User: The target is a bacterial polyketide cyclase.

Target sequence: MTERTVRHATIVVERRLGAPPTRVFAAWANSDERRRWDVPGDDWVVAEHEQDFRVGGRERSRFGPPGDPAYLSDGVFLDIVPDTRIISAGTMHDHDAPVTATLFTVEFYPDGRGTRLVLTDQSAFFGGETESDRKAGWGEIVDRLSTYLERAKEG

Starting binder: RPFTQQDVLRENFEFRKFLRDVAVEIYKEGKAKGLTEEEIKELKDKVYKELTEGHDEYIARKLAEN

Modelled complex:
């Protein structure tokens, strides 16, 4: 039997956001903000979030739908350039099963009064999720971020 | 045509998605009926156990058919 049980892929998601890089970066740097947007879908919630936002600091997020926040993300910050770039690496568990390992990069480029956000997820998949599933999830997360930032402007 | 380990992984992924959909329905119905959070959790845990046992049996059967 020569079948591999791990697959690898690189996913890139790019979005224009209406807030400047300093504001978008702050939404990532602040755990209290990340809890509000850093989850796919409209109905899902971040049940727990902690981060020590420095190179070598840990981050942890538990999220999912109300009543079943069974995803657990756990990672470490590898590179932080203020208002410009964050690189982290970590794992995801789903109902306590390990399912992916990821090198994650987010970049914040000035774009007029807003930001061109470039999100790169380089993952090992070993729990049945595919790159298409993960790309859809990131798209939903960034859409929530966009909505969150627009609502924060309105106060 | 054998049921592969990749098939097992994908089935487990889809099963976990199904569990989350079930949890959402239990939560909605429980809130509508006035159940406490603890009562909803107890119901969810019971249903999860039963569904997981069924899923495990299904996977075992598929592998045995190879």
């Amino acid at each position: 039997m020569t079948e591999r049980t791990v697959r690898h892929a690189t996913i890139v998601v790019e979005r224009r956001l209406g807030a400047p890089p300093t504001r978008v970066f702050a939404a990532w740097a602040n755990s209290d903000e990340r809890r509000r947007w850093d989850v796919p879908g409209d109905d899902w919630v971040v049940a727990e979030h902690e981060q020590d936002f420095r190179v070598g600091g840990r981050e942890r997020s538990r999220f999912g739908p109300p009543g079943d926040p069974a995803y657990l993300s756990d990672g470490v910050f590898l590179d932080i350039v203020p208002d410009t770039r964050i690189i982290s690496a970590g794992t995801m568990h789903d109902h306590d099963a390990p399912v992916t390992a990821t090198l994650f990069t987010v970049e914040f480029y000035p774009d007029g009064r807003g930001t061109r956000l470039v999100l790169t997820d380089q993952s090992a998949f070993f729990g049945g999720e595919t790159e298409s599933d993960r790309k859809a999830g990131w798209g939903e997360i960034v859409d929530r971020l966009s909505t969150y930032l627009e609502r924060a402007k309105e106060g | 045509r054998p049921f592969t380990q990749q098939d097992v992984l994908r089935e487990n992924f889809e099963f976990r998605k199904f569990l989350r959909d079930v949890a959402v329905e239990i939560y909605k119905e429980g809130k509508a009926k006035g159940l406490t959070e603890e009562e909803i959790k107890e119901l969810k845990d019971k249903v999860y156990k039963e569904l997981t046992e069924g899923h495990d049996e299904y996977i075992a059967r598929k592998l045995a058919e190879n």

Advisor: All structures and binding outcomes here are computer predictions, not measurements.

User: The first step is R20M, in the binder's first helix. R20 lies against target W44, P65 and Y71, hydrogen-bonds to Y71 and forms a salt bridge with D94. What happens to predicted affinity?

Advisor: It rises, and R20M becomes the reference. M20 gives up the polar bonds but keeps the packing against W44, P65 and Y71. Binder A23 now reaches target P65, and binder V24 and K28 engage D43, although binder R16 loses H95 and K44 loses its salt bridge to D68. The aromatic and proline rings probably suit a flexible nonpolar chain better than a charge that must shed water to fit.

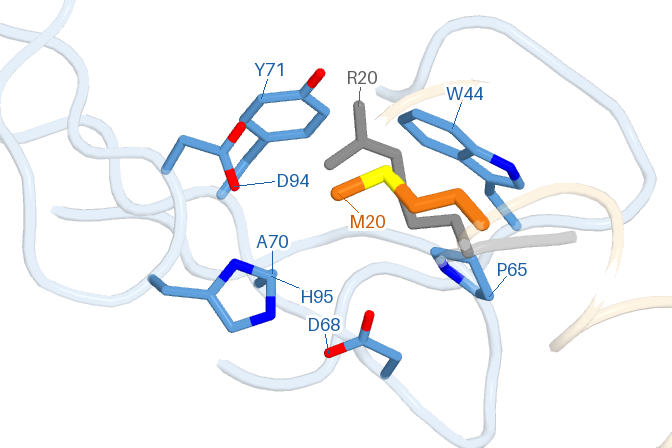
R20M near target W44, P65, Y71 and D94, with the old side chain gray, the new one orange and target residues blue. Each close-up shows one of several predicted models, with close polar atoms joined by dashes; only those that persist from model to model count as bonds in the text.

User: Next is L9A+K17L, both in the first helix. L9 rests on target G127, and K17 only grazes Y71. Say whether the pair raises predicted binding.

Advisor: It doesn't; it lowers it sharply, so the reference stays. A9 only brushes G127 and G128, while L17 is still at the fringe of Y71. Alanine may be too short to cover the glycine loop, but the loss of charge at 17 could also contribute.

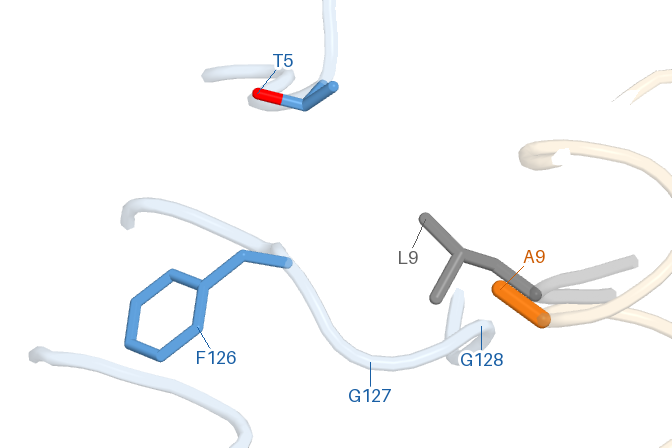
L9A beside target T5, F126, G127 and G128.

User: Can you tell me whether E14L+K17R improves or worsens predicted binding? In the first helix, E14 has no lasting contact with the target, and K17 just reaches Y71.

Advisor: It improves it, and both edits join the reference. L14 makes no steady contact either, and R17 lightly touches target W44 and Y71, which does little to explain the gain. Leucine may stabilize the helix, or losing a negative charge may help near this acidic surface, but neither edit can be credited alone.

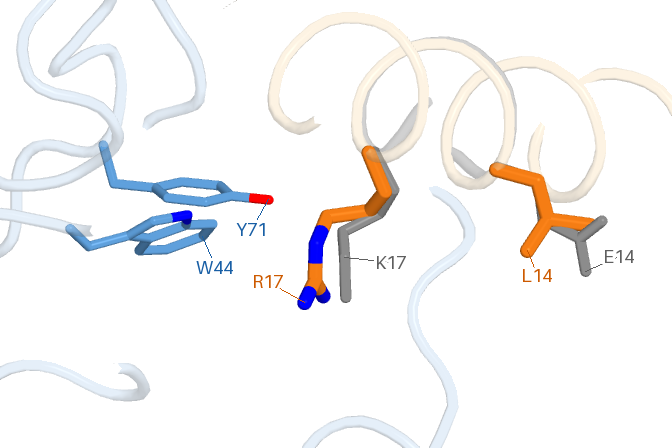
E14L and K17R, with target W44 and Y71.

User: Binder K44, in the second helix, leans on target G67. What does K44A do to computed affinity?

Advisor: It falls steeply, and K44 stays. A44 has no stable contact and the binder shifts, with its R16 no longer packing against target D94, nor its Y48 against D68. A long side chain here seems to brace the binder against the loop holding G67.

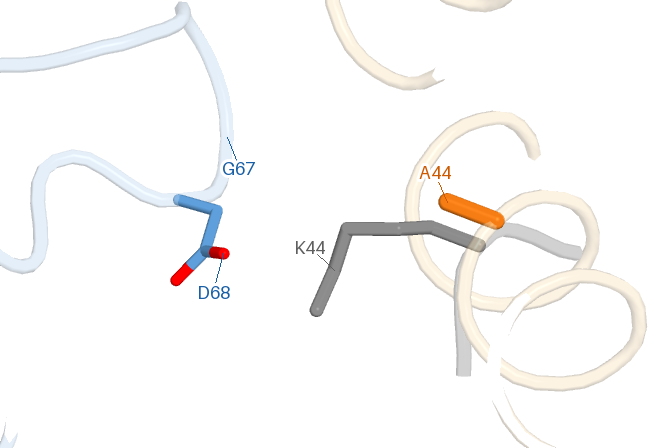
K44A opposite target G67 and D68.

User: M20 nestles against target W44, P65 and Y71. Say whether M20R, restoring the starting residue, raises modelled binding.

Advisor: It doesn't; it lowers it greatly, and the reference keeps M20. R20 retains the packing and adds salt bridges to target D68 and D94 and hydrogen bonds to Y71 and H95. Attractive as those look, they may not repay the cost of taking a charged group out of water.

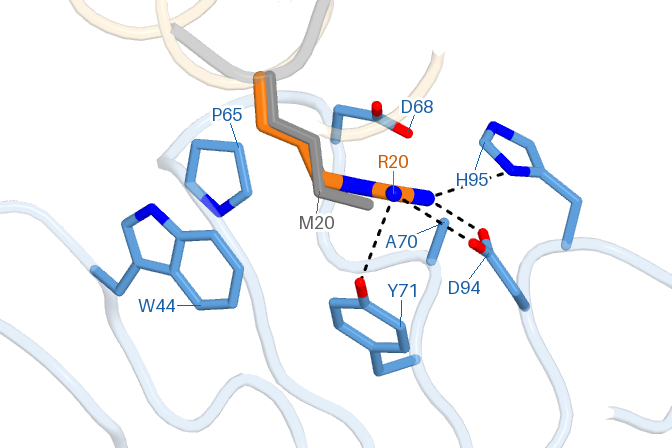
M20R among target W44, P65, D68, Y71, D94 and H95.

User: F13, in the first helix, lies across target G128, E129 and D133. Is F13Y expected to improve or worsen binding?

Advisor: Neither; it looks neutral, so F13 is retained. Y13 covers the same residues, and binder R17 settles against target W44. The ring probably does the work, since the added hydroxyl finds no hydrogen-bond partner on the target.

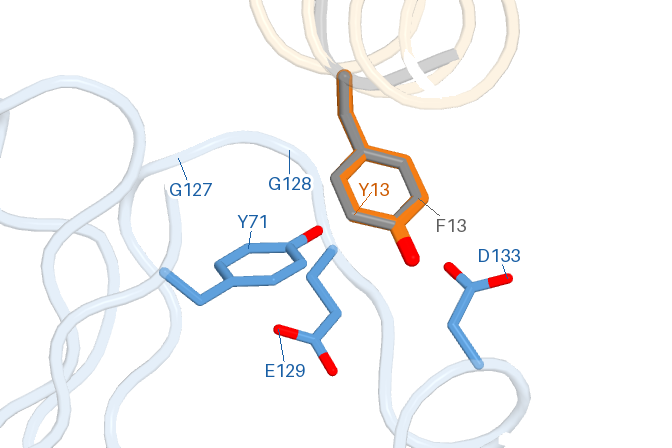
F13Y next to target G128, E129 and D133.

User: Y48, in the second helix, packs against target D68 and hydrogen-bonds to it. What happens to predicted affinity with Y48K?

Advisor: It holds steady, and the reference is unchanged. K48 forms a salt bridge with D68. Binder K44 trades its contact with G67 for a hydrogen bond to the P66 backbone, and binder R16 reaches H95. The aspartate appears about equally well served by a hydroxyl or a positive charge.

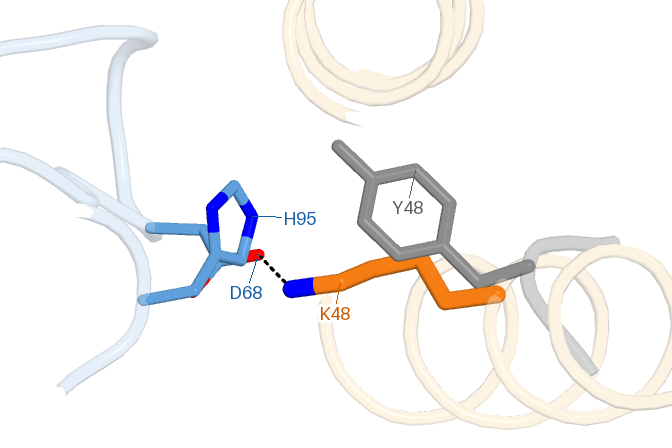
Y48K with target D68 and H95.

User: Back at binder L9, which sits on target G127, say whether L9V raises computed binding.

Advisor: It doesn't; binding is flat, and L9 stays. V9 still rests on G127, though binder Q6 loses its hydrogen bond to the backbone of target R4. Glycine leaves the backbone exposed, and a smaller branched side chain seems enough to cover it.

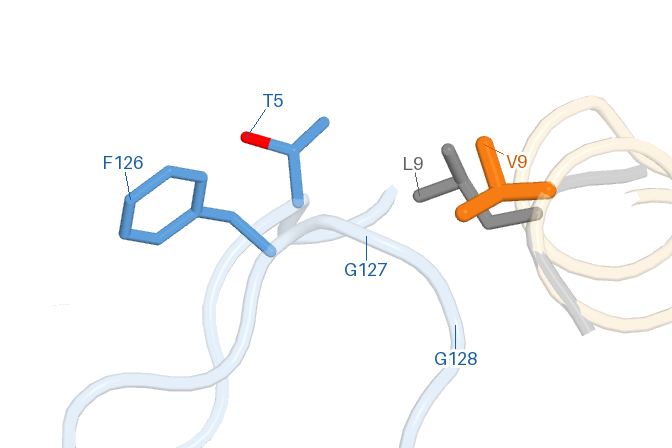
L9V alongside target T5, F126, G127 and G128.

User: Q5R+Y27K edits both ends of the first helix. Q5 skims target T5, and Y27 lies on P66. Does the pair improve or worsen predicted binding?

Advisor: Neither; it comes out about level and is not carried forward. R5 grazes target A97, K27 has no steady contact, and the binder moves. Its Q6 switches from the R4 backbone to that of F126, and its L9 gains D94 and A97, while its F13 and R16 lose packing against G128 and D94, respectively. Gains may offset losses, so neither edit is shown to be harmless alone.

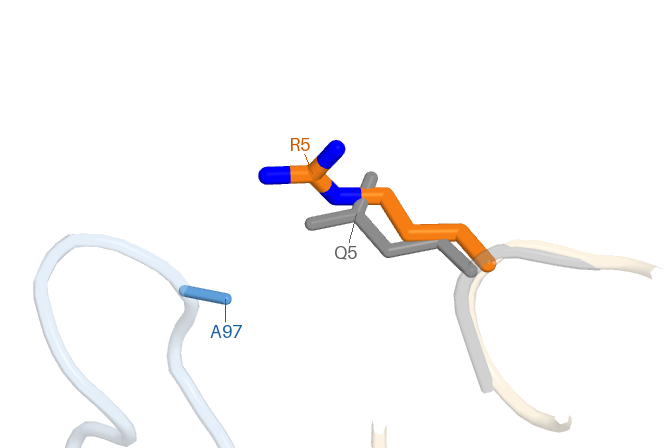
Q5R near target A97, with the old binder laid onto the new pose.

User: What happens to modelled affinity when that same Y27, resting on target P66, takes the edit Y27M?

Advisor: It falls, so the reference keeps Y27. M27 still touches P66, which suggests that the kind of contact matters. A flat aromatic ring stacks well on proline, and a flexible methionine is probably a poorer match in this pose.

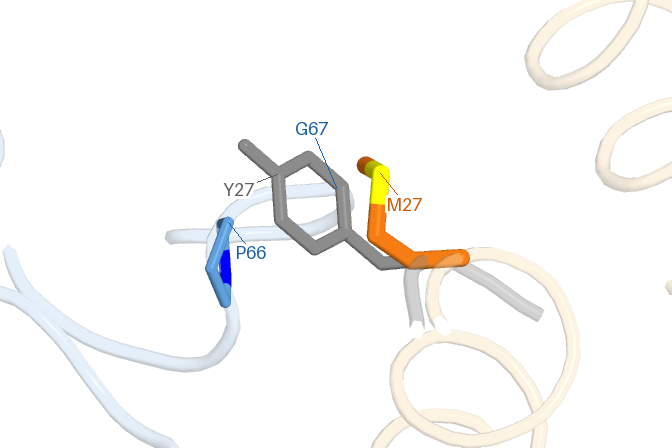
Y27M facing target P66 and G67.

User: R10, in the first helix, hydrogen-bonds to the backbone of target G128 and forms a salt bridge with D133. Say whether R10I raises predicted binding.

Advisor: It doesn't; it lowers it by a wide margin, and R10 stays. I10 hardly reaches G128, both polar links vanish, and binder Q6 lets go of the R4 backbone. A nonpolar side chain cannot bond to the loop or the carboxylate, which likely accounts for the drop.

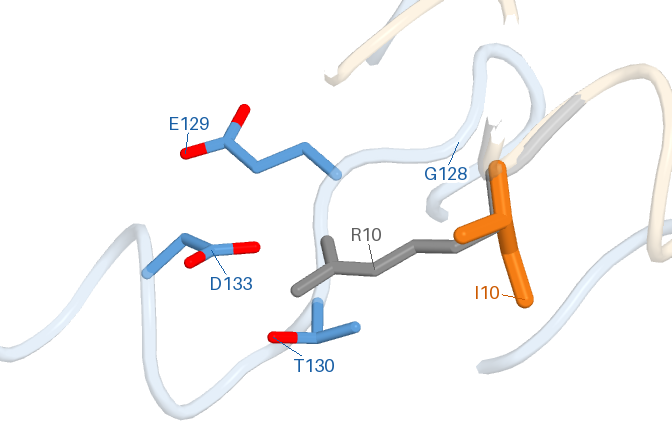
R10I by target G128, E129, T130 and D133.

User: Can you tell me whether Q5P+L9F improves or worsens computed binding? Binder Q5 is at the edge of target T5, and binder L9 covers G127.

Advisor: It worsens it, and neither edit is kept. P5 has no lasting contact, and F9 still lies on G127, so the contacts offer little explanation. Proline could alter the start of the helix, or phenylalanine could be too bulky; this step cannot separate them.

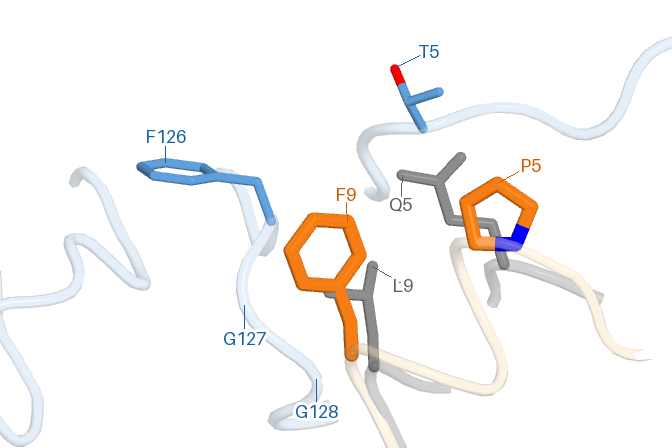
Q5P and L9F, with target T5, F126, G127 and G128.

User: R10N puts a neutral polar residue where the binder's arginine holds the target's G128 backbone and D133. What happens to predicted affinity?

Advisor: It drops heavily, leaving the reference as it is. Like isoleucine, N10 only brushes G128, loses D133, and comes with the loss of binder Q6's bond to target R4. Polarity alone seems insufficient; the position probably needs arginine's reach and positive charge.

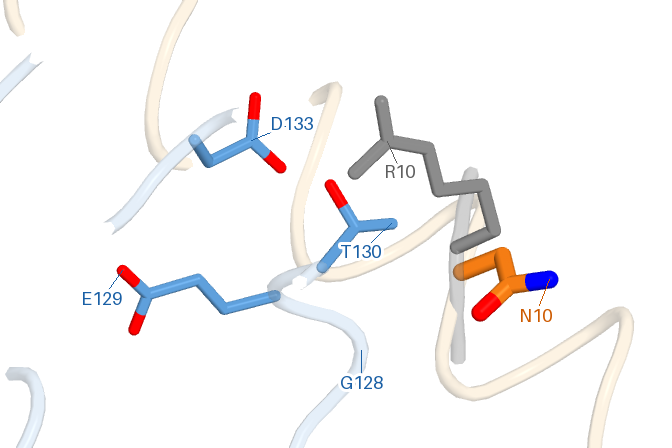
R10N by target G128, E129, T130 and D133.

User: Say whether F13T raises modelled binding. The binder's F13 ring spans target G128, E129 and D133.

Advisor: It doesn't; it lowers it, and F13 remains. T13 touches G128 and hydrogen-bonds to its backbone, but no longer covers E129 or D133. Binder R17 forms a salt bridge with D133, and binder R16 gains H95 while losing its bond to the G127 backbone. Since tyrosine is tolerated, broad ring contact seems worth more here than these new polar links.

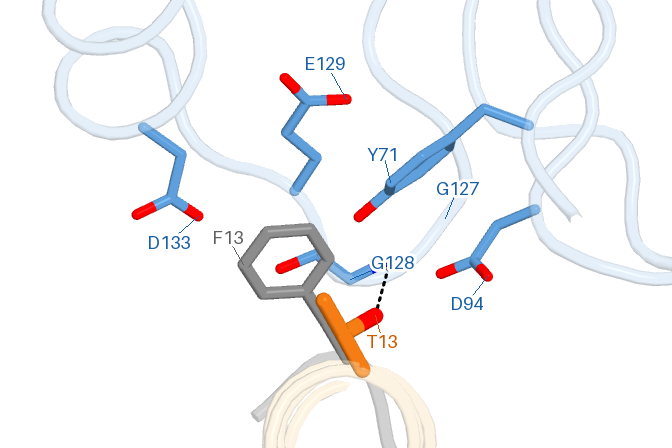
F13T next to target G128, E129 and D133.

User: Is K44R predicted to improve or worsen binding? In the reference, binder K44 packs against target G67.

Advisor: It improves it, and K44R enters the reference. R44 hydrogen-bonds to the G67 backbone and lies against D68. Binder Y27 also gains G67, though binder R16 loses its bond to the G127 backbone. Arginine's broad, flat tip probably grips this loop better than lysine, while alanine cannot reach it.

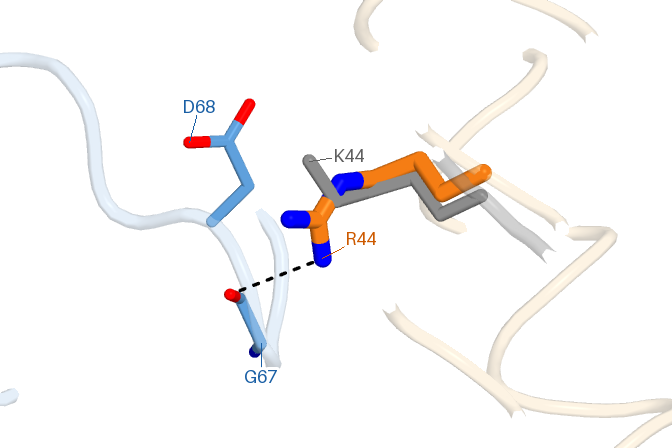
K44R opposite target G67 and D68.

User: With R44 in place, binder M20 still sits against target W44, P65 and Y71. What happens to computed affinity with M20R now?

Advisor: It falls sharply, so M20 stays. R20 keeps that packing and adds a salt bridge to target D94 and a hydrogen bond to H95. Methionine is favored in every background compared, which supports reading this patch as one that prefers a nonpolar partner.

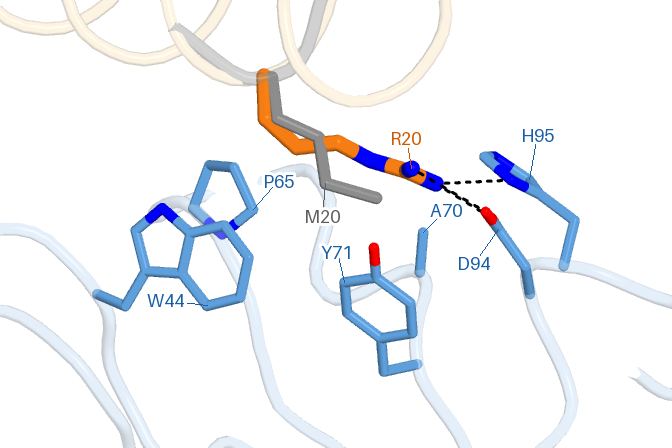
M20R among target W44, P65, Y71, D94 and H95.

User: Which design is best overall, and what does this target want from a binder?

Advisor: The best carries E14L+K17R+M20 in place of R20, plus K44R. It is predicted to bind far better than the start, with a confidently modelled interface.

Final binder: RPFTQQDVLRENFLFRRFLMDVAVEIYKEGKAKGLTEEEIKELRDKVYKELTEGHDEYIARKLAEN

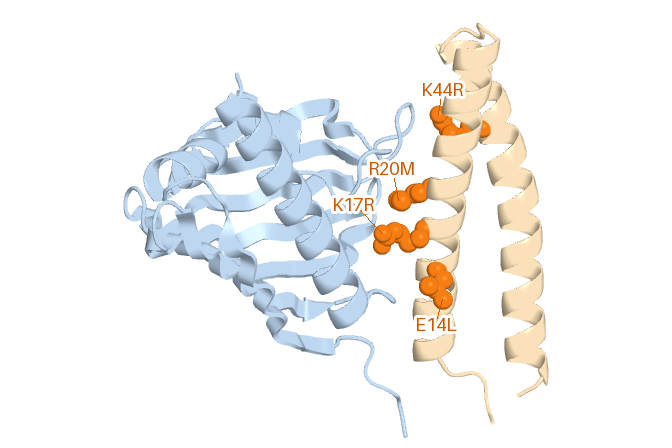
The whole final complex, with the target pale blue, the binder pale orange and side chains that differ from the start as orange spheres.

The predictions favor a first helix whose chemistry changes along its length. Binder R10 should stay, linking the target's G128 backbone and D133. Position 13 wants an aromatic ring, phenylalanine or tyrosine, over G128, E129 and D133. Position 20 prefers methionine against target W44, P65 and Y71, and position 27 prefers tyrosine to methionine on P66. Leucine or valine serves at 9, over G127. Binder R16 and K28 form salt bridges with target D94 and D43, but their importance is untested, and L14 and R17 are supported only as a pair.

On the second helix, the predictions favor arginine at 44 against target G67 and D68, and accept tyrosine or lysine at 48 as a partner for D68.

They disfavor shorter, uncharged residues at 10, threonine at 13, alanine at 44, and the pairs L9A+K17L and Q5P+L9F. They also consistently disfavor arginine at 20: even on this acidic surface, an extra salt bridge does not guarantee better predicted binding.